The target was immunity protein 45 of a polymorphic toxin system, from Krasilnikovia cinnamomea.

Target sequence: MPEKDGTVKHQGKVATPRVSAAAWTELTGYRAEYLSRGTVLRCPADYPYESVVDFLLIEDLESPSGFSLLVATGYKAGITLVRLPAEALLLRDGIRAVDRAWLVANWNAWIYERGPEGVLVAENYLAIDDPGDRDHG

Starting nanobody, numbered sequentially along the chain: QVQLVESGGGLVQPRGSLRLSCAASGFDVDDYEMSWYRQAPGKEREMVSTINSIFGGKNYSDSVKGRFTISRDNAKNTVYLHMNSLKPEDTAVYYCNAQRGSGDPWGQGTQVTVSS

Every structure and binding effect here was computed, so each is a plausible guess rather than a measurement.

## Candidate 1

We began with K58F+Q99D. In the nanobody's CDR2, K58 formed a salt bridge with target E113 and a backbone hydrogen bond with A109. In CDR3, Q99 hydrogen-bonded to target R83. Predicted binding went down, and no reliable pose emerged. Losing the lysine's charge may have contributed.

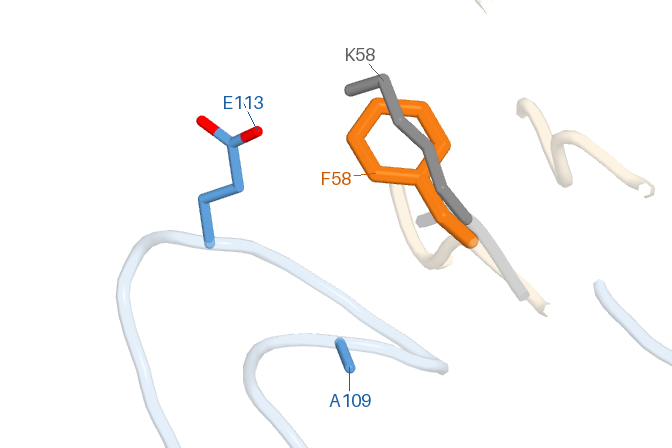
K58F overlaid on the earlier pose near target A109 and E113, with the old side chain gray, the new orange and the target blue. Dashes in these pictures mark polar contacts in a single prediction; some don't hold up in repeat predictions, and the text doesn't count them.

## Candidate 2

Next came S53A+I54Y, both in CDR2. S53 hydrogen-bonded to the backbone of target T80 and L81, while I54 lay against target Y49, V71, K76 and L81. The pair was expected to improve binding greatly, and was carried forward.

A53 kept the backbone bond to L81, and Y54 met target Y49, V53, K76 and L81. The broad ring may have filled this largely nonpolar patch better, although neither mutation was tested alone.

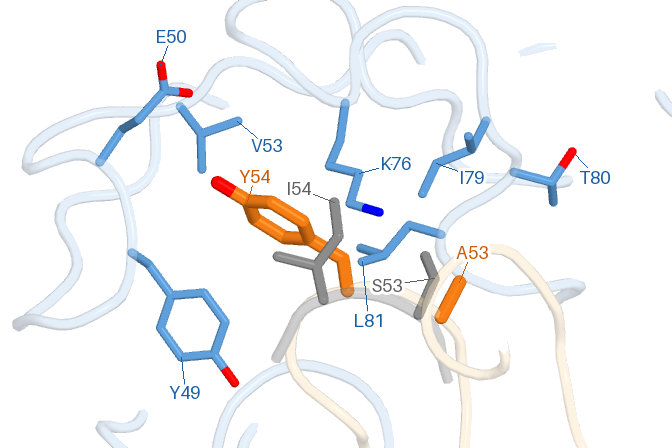
I54Y and S53A near target Y49, V53, K76 and L81.

## Candidate 3

In D30E+Y54N, CDR1's D30, which paired with target K76, grew longer, and the ring beside target Y49 became an amide. Against the best design so far, the predicted hold was far looser. No dependable pose formed, perhaps because asparagine was too small and polar for that patch.

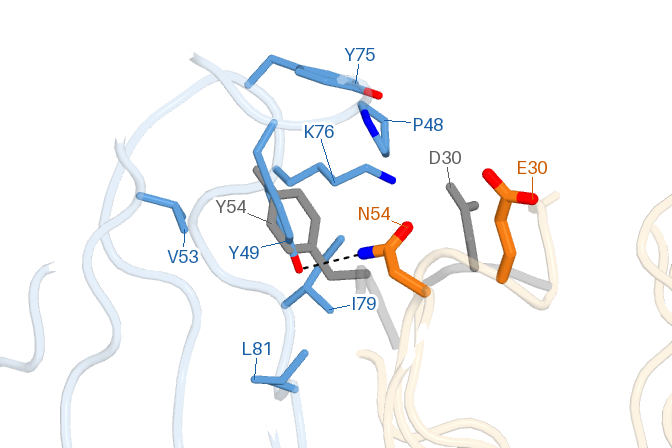
Y54N and D30E near target Y49, V53 and K76.

## Candidate 4

E33R+N59L changed CDR1's salt bridge to target R83 and CDR2's contact with target W110. Modelled binding fell. Both new side chains touched W110, and L59 also reached target A109, but the salt bridge and A53's backbone bond disappeared. Placing a positive charge near R83 was a plausible cost.

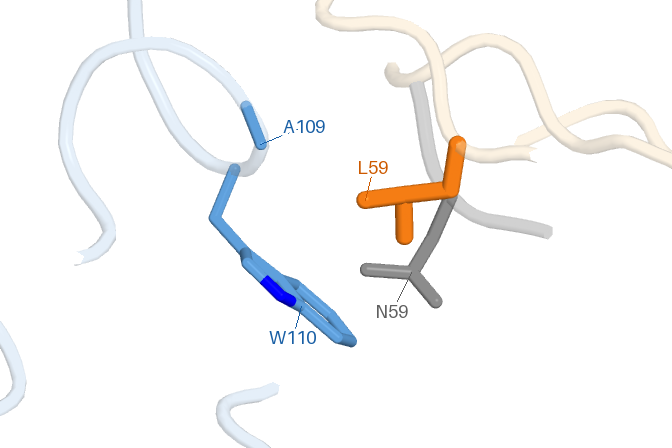
N59L beside target A109 and W110.

## Candidate 5

A53I+F55G altered the alanine bonded to target L81 and the CDR2 ring nestled among target C43, A45, Y49, V53, F55, I111 and Y112. This was expected to weaken binding sharply, and the model could not place the nanobody reliably. Glycine presumably left that hydrophobic pocket empty.

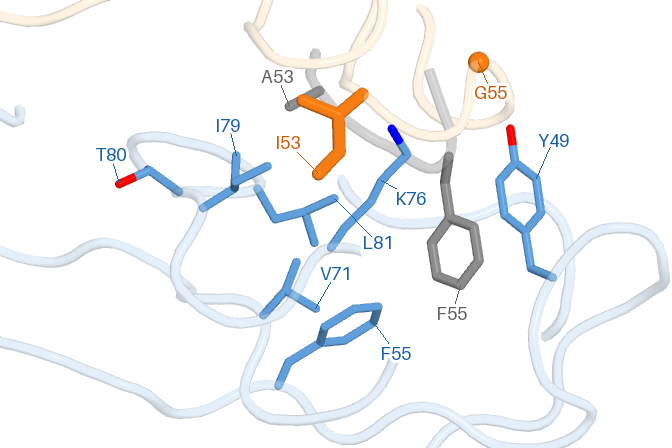
F55G and A53I near target Y49, F55 and L81.

## Candidate 6

D30E+F55Y lengthened the acid facing target K76 and added a hydroxyl to the ring in the pocket. The computed grip was much weaker than that of the best design so far, with no trustworthy pose. Burying a hydroxyl among nonpolar groups may have been costly.

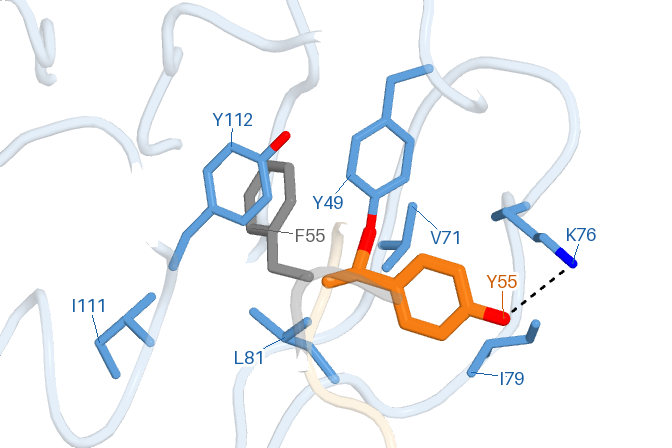
F55Y near target Y49, I111 and Y112.

## Candidate 7

Y54I+F55Y restored the original isoleucine beside target Y49 and again put tyrosine in the pocket. Predicted binding dropped steeply, and the pose was uncertain. Isoleucine had given a pose in the starting design, which cast suspicion on F55Y.

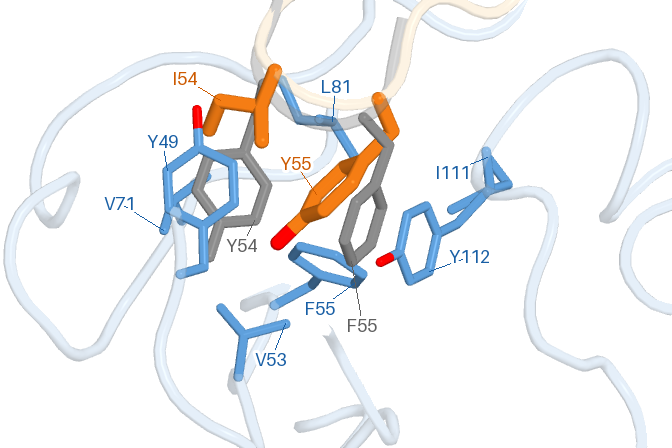
F55Y and Y54I near target Y49, F55 and L81.

## Candidate 8

F55L+N59V replaced the pocket's ring and the asparagine resting on target W110. The pair was expected to strengthen binding, and became the best design so far.

L55 touched target Y49, F55, L81 and Y112, while V59 stayed on W110. Y54 traded its backbone bond to target Y49 for hydrogen bonds to target E50, and A53 settled against L81. Leucine may have let the loop seat better, or valine may have suited the tryptophan's nonpolar face.

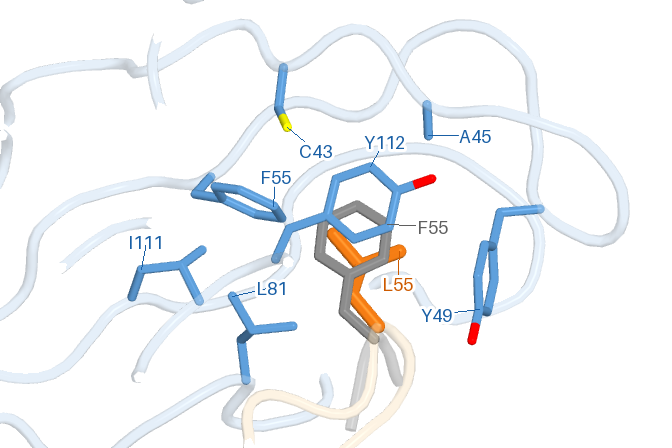
F55L among target Y49, F55, L81 and Y112.

## Candidate 9

A53P+L55V changed two residues touching target L81, the first also through a backbone hydrogen bond. The modelled hold was far looser than that of the best design so far.

P53 touched target I79 and L81, but proline has no backbone NH to donate, and the bond vanished. The shorter V55 no longer reached L81. Both losses probably mattered.

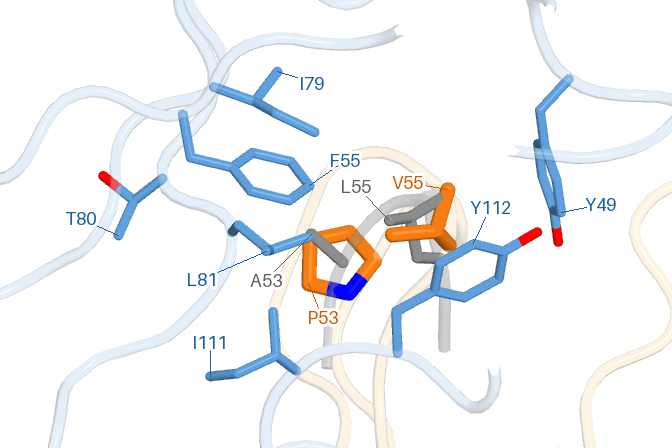
L55V and A53P near target Y49, I79 and L81.

## Candidate 10

D30S+G57L removed the acid paired with target K76 and enlarged a CDR2 glycine that grazed target A109, W110 and I111. Computed binding fell a long way, without a credible pose. The lost charge or crowding at position 57 could have explained it.

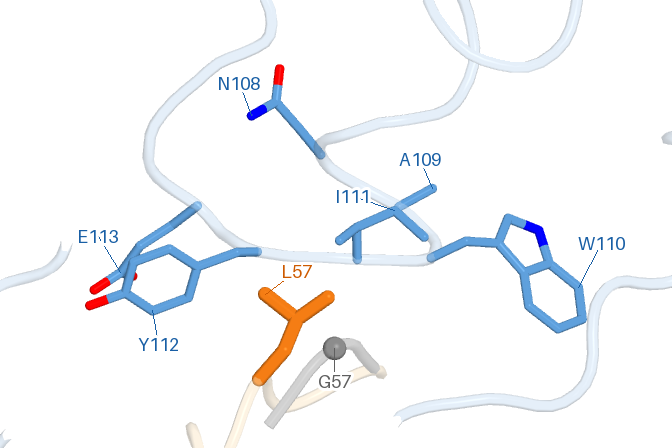
G57L near target A109, W110 and I111.

## Candidate 11

L55S+G57A changed the pocket leucine and that same glycine by target I111. It was expected to weaken binding severely.

S55 hydrogen-bonded to the backbone of I111 and still touched target Y112, and A57 leaned on I111. But position 55 lost target Y49, F55 and L81, and E33 lost its salt bridge. The new contacts apparently could not compensate.

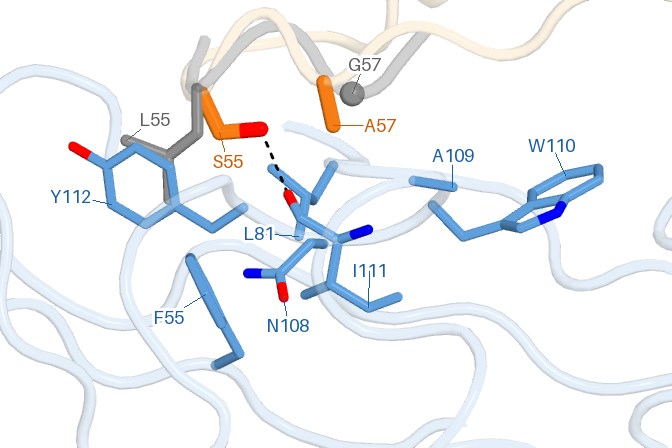
L55S and G57A near target F55, I111 and Y112.

## Candidate 12

A53Y+K58I changed residues whose backbones bonded to target L81 and A109, respectively. Compared with the best design so far, the predicted grip was much weaker. No convincing pose appeared, possibly because tyrosine could not fit where the two backbones met.

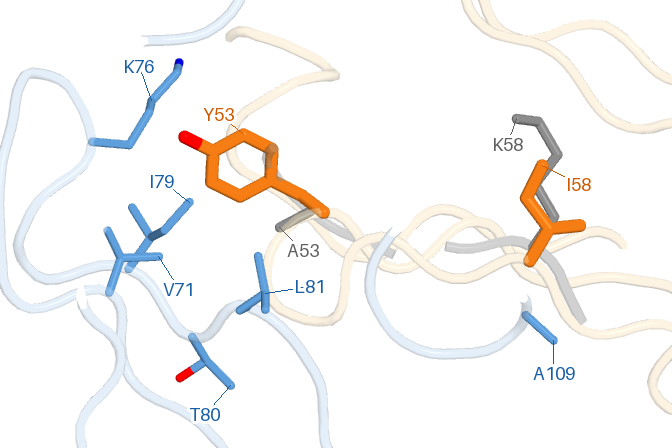
A53Y and K58I overlaid on the earlier pose near target L81 and A109.

## Candidate 13

A53N+Y54I replaced the alanine against target L81 and the tyrosine bonded to target E50. Modelled binding went down sharply, leaving the pose unresolved. Isoleucine could not reproduce tyrosine's side-chain hydrogen bonding, and asparagine may have crowded L81.

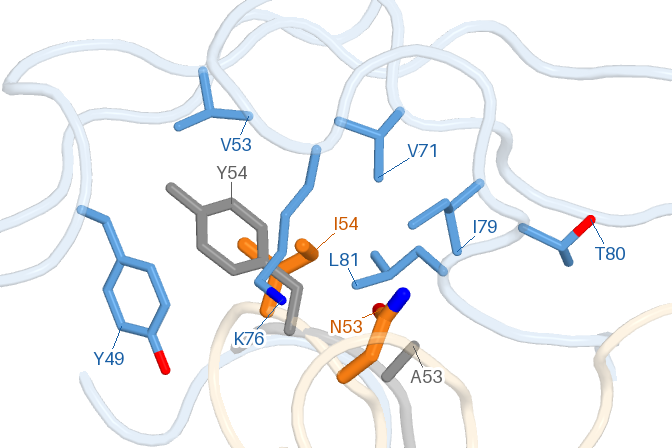
Y54I and A53N near target Y49, V53 and L81.

## Candidate 14

D31E+L55K altered the pocket leucine and CDR1's D31, which paired with target K76 and touched I79. The pair was expected to reduce binding heavily, and gave no reliable pose. A charge in the hydrophobic pocket was the likelier problem.

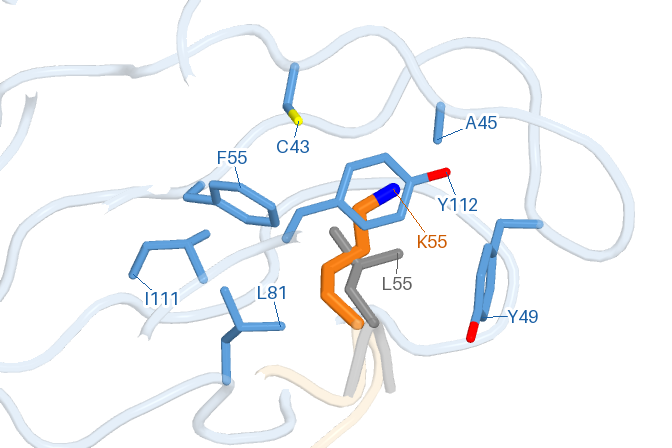
L55K overlaid on the earlier pose near target Y49, F55 and Y112.

## Candidate 15

A53P+G56R changed the alanine bonded to target L81 and a CDR2 glycine that just brushed target I111. The computed hold was looser than that of the best design so far.

R56 hydrogen-bonded to target Y49, and nanobody D28 paired with target K76. As with the earlier proline, however, the backbone bonds to target L81 and E50 were lost, which may have outweighed those gains.

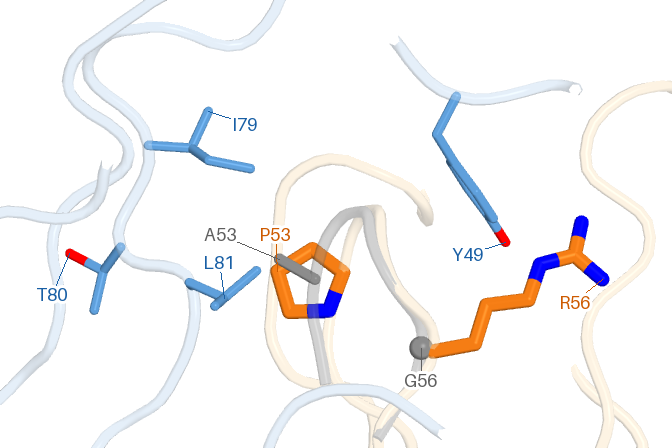
A53P and G56R near target Y49, I79 and L81.

## Candidate 16

D30N+L55V neutralized the acid facing target K76 and shortened the leucine reaching target L81. Predicted binding fell steeply, with no dependable pose. A lost salt bridge and an underfilled pocket were both plausible causes.

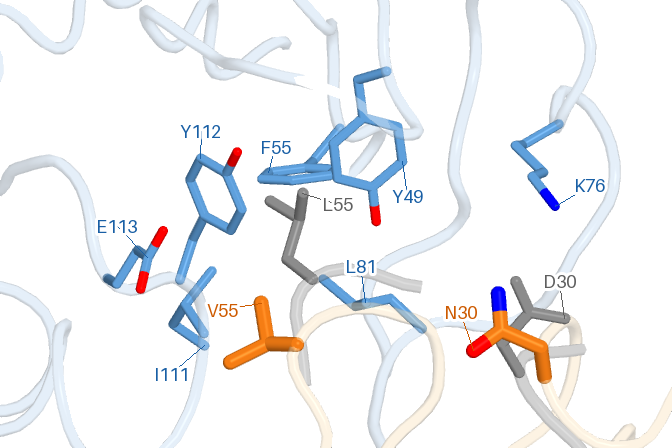
L55V and D30N near target Y49, K76 and L81.

## Candidate 17

Y54H+V59T changed the tyrosine spanning target Y49, E50 and L81, and the valine on target W110. This was expected to weaken binding greatly.

H54 still hydrogen-bonded to E50 and lay against Y49, though it lost L81 and the bond to E50's backbone. T59 remained on W110. Both replacements were more polar, but the contacts did not readily explain so large a drop.

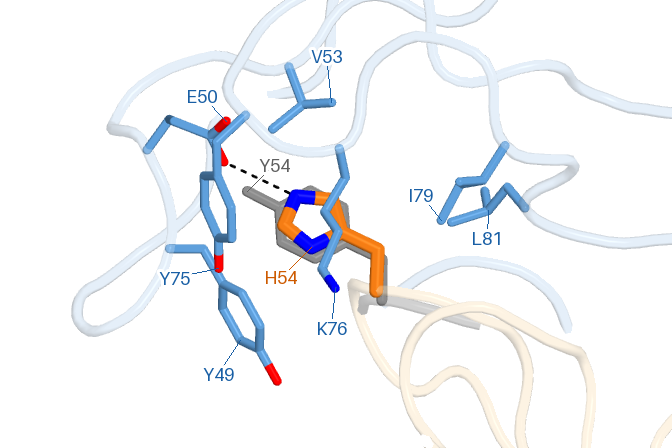
Y54H near target Y49, E50, V53 and K76.

## What the predictions favored

The best design overall was candidate 8, carrying S53A+I54Y+F55L+N59V. It was predicted to bind far better than the start, with moderate confidence in its interface.

Final sequence: QVQLVESGGGLVQPRGSLRLSCAASGFDVDDYEMSWYRQAPGKEREMVSTINAYLGGKVYSDSVKGRFTISRDNAKNTVYLHMNSLKPEDTAVYYCNAQRGSGDPWGQGTQVTVSS

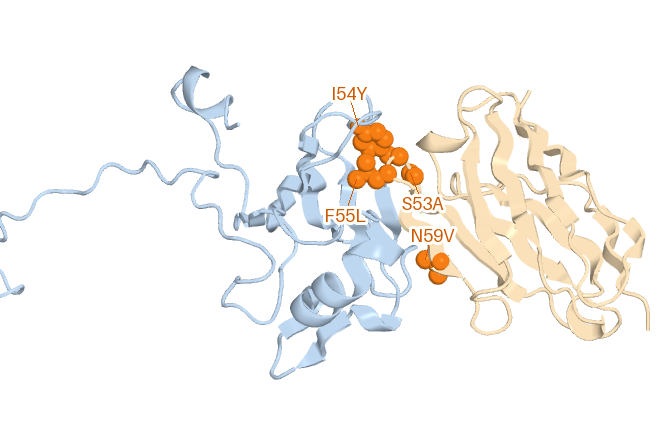
The final complex, with the target pale blue, the nanobody pale orange and the changed side chains as orange spheres.

Because mutations came in pairs, individual preferences remained inferences. CDR2 carried most of the interface. The predictions favored a small residue at nanobody position 53, preserving the backbone bond to target L81, and tyrosine at 54, covering target Y49 and bonding to E50. They favored a substantial hydrophobic side chain at 55, with leucine in the best design, and valine at 59 against target W110.

Around that core, the best design kept N52 and K58 bonded to the target's backbone, and glycines at 56 and 57. Its CDR1 acids met the target's positive charges, with D30 and D31 facing K76 and E33 facing R83.

The predictions argued against proline or larger residues at 53, replacing the tyrosine at 54, putting small, polar or charged side chains at 55, and disturbing those acids.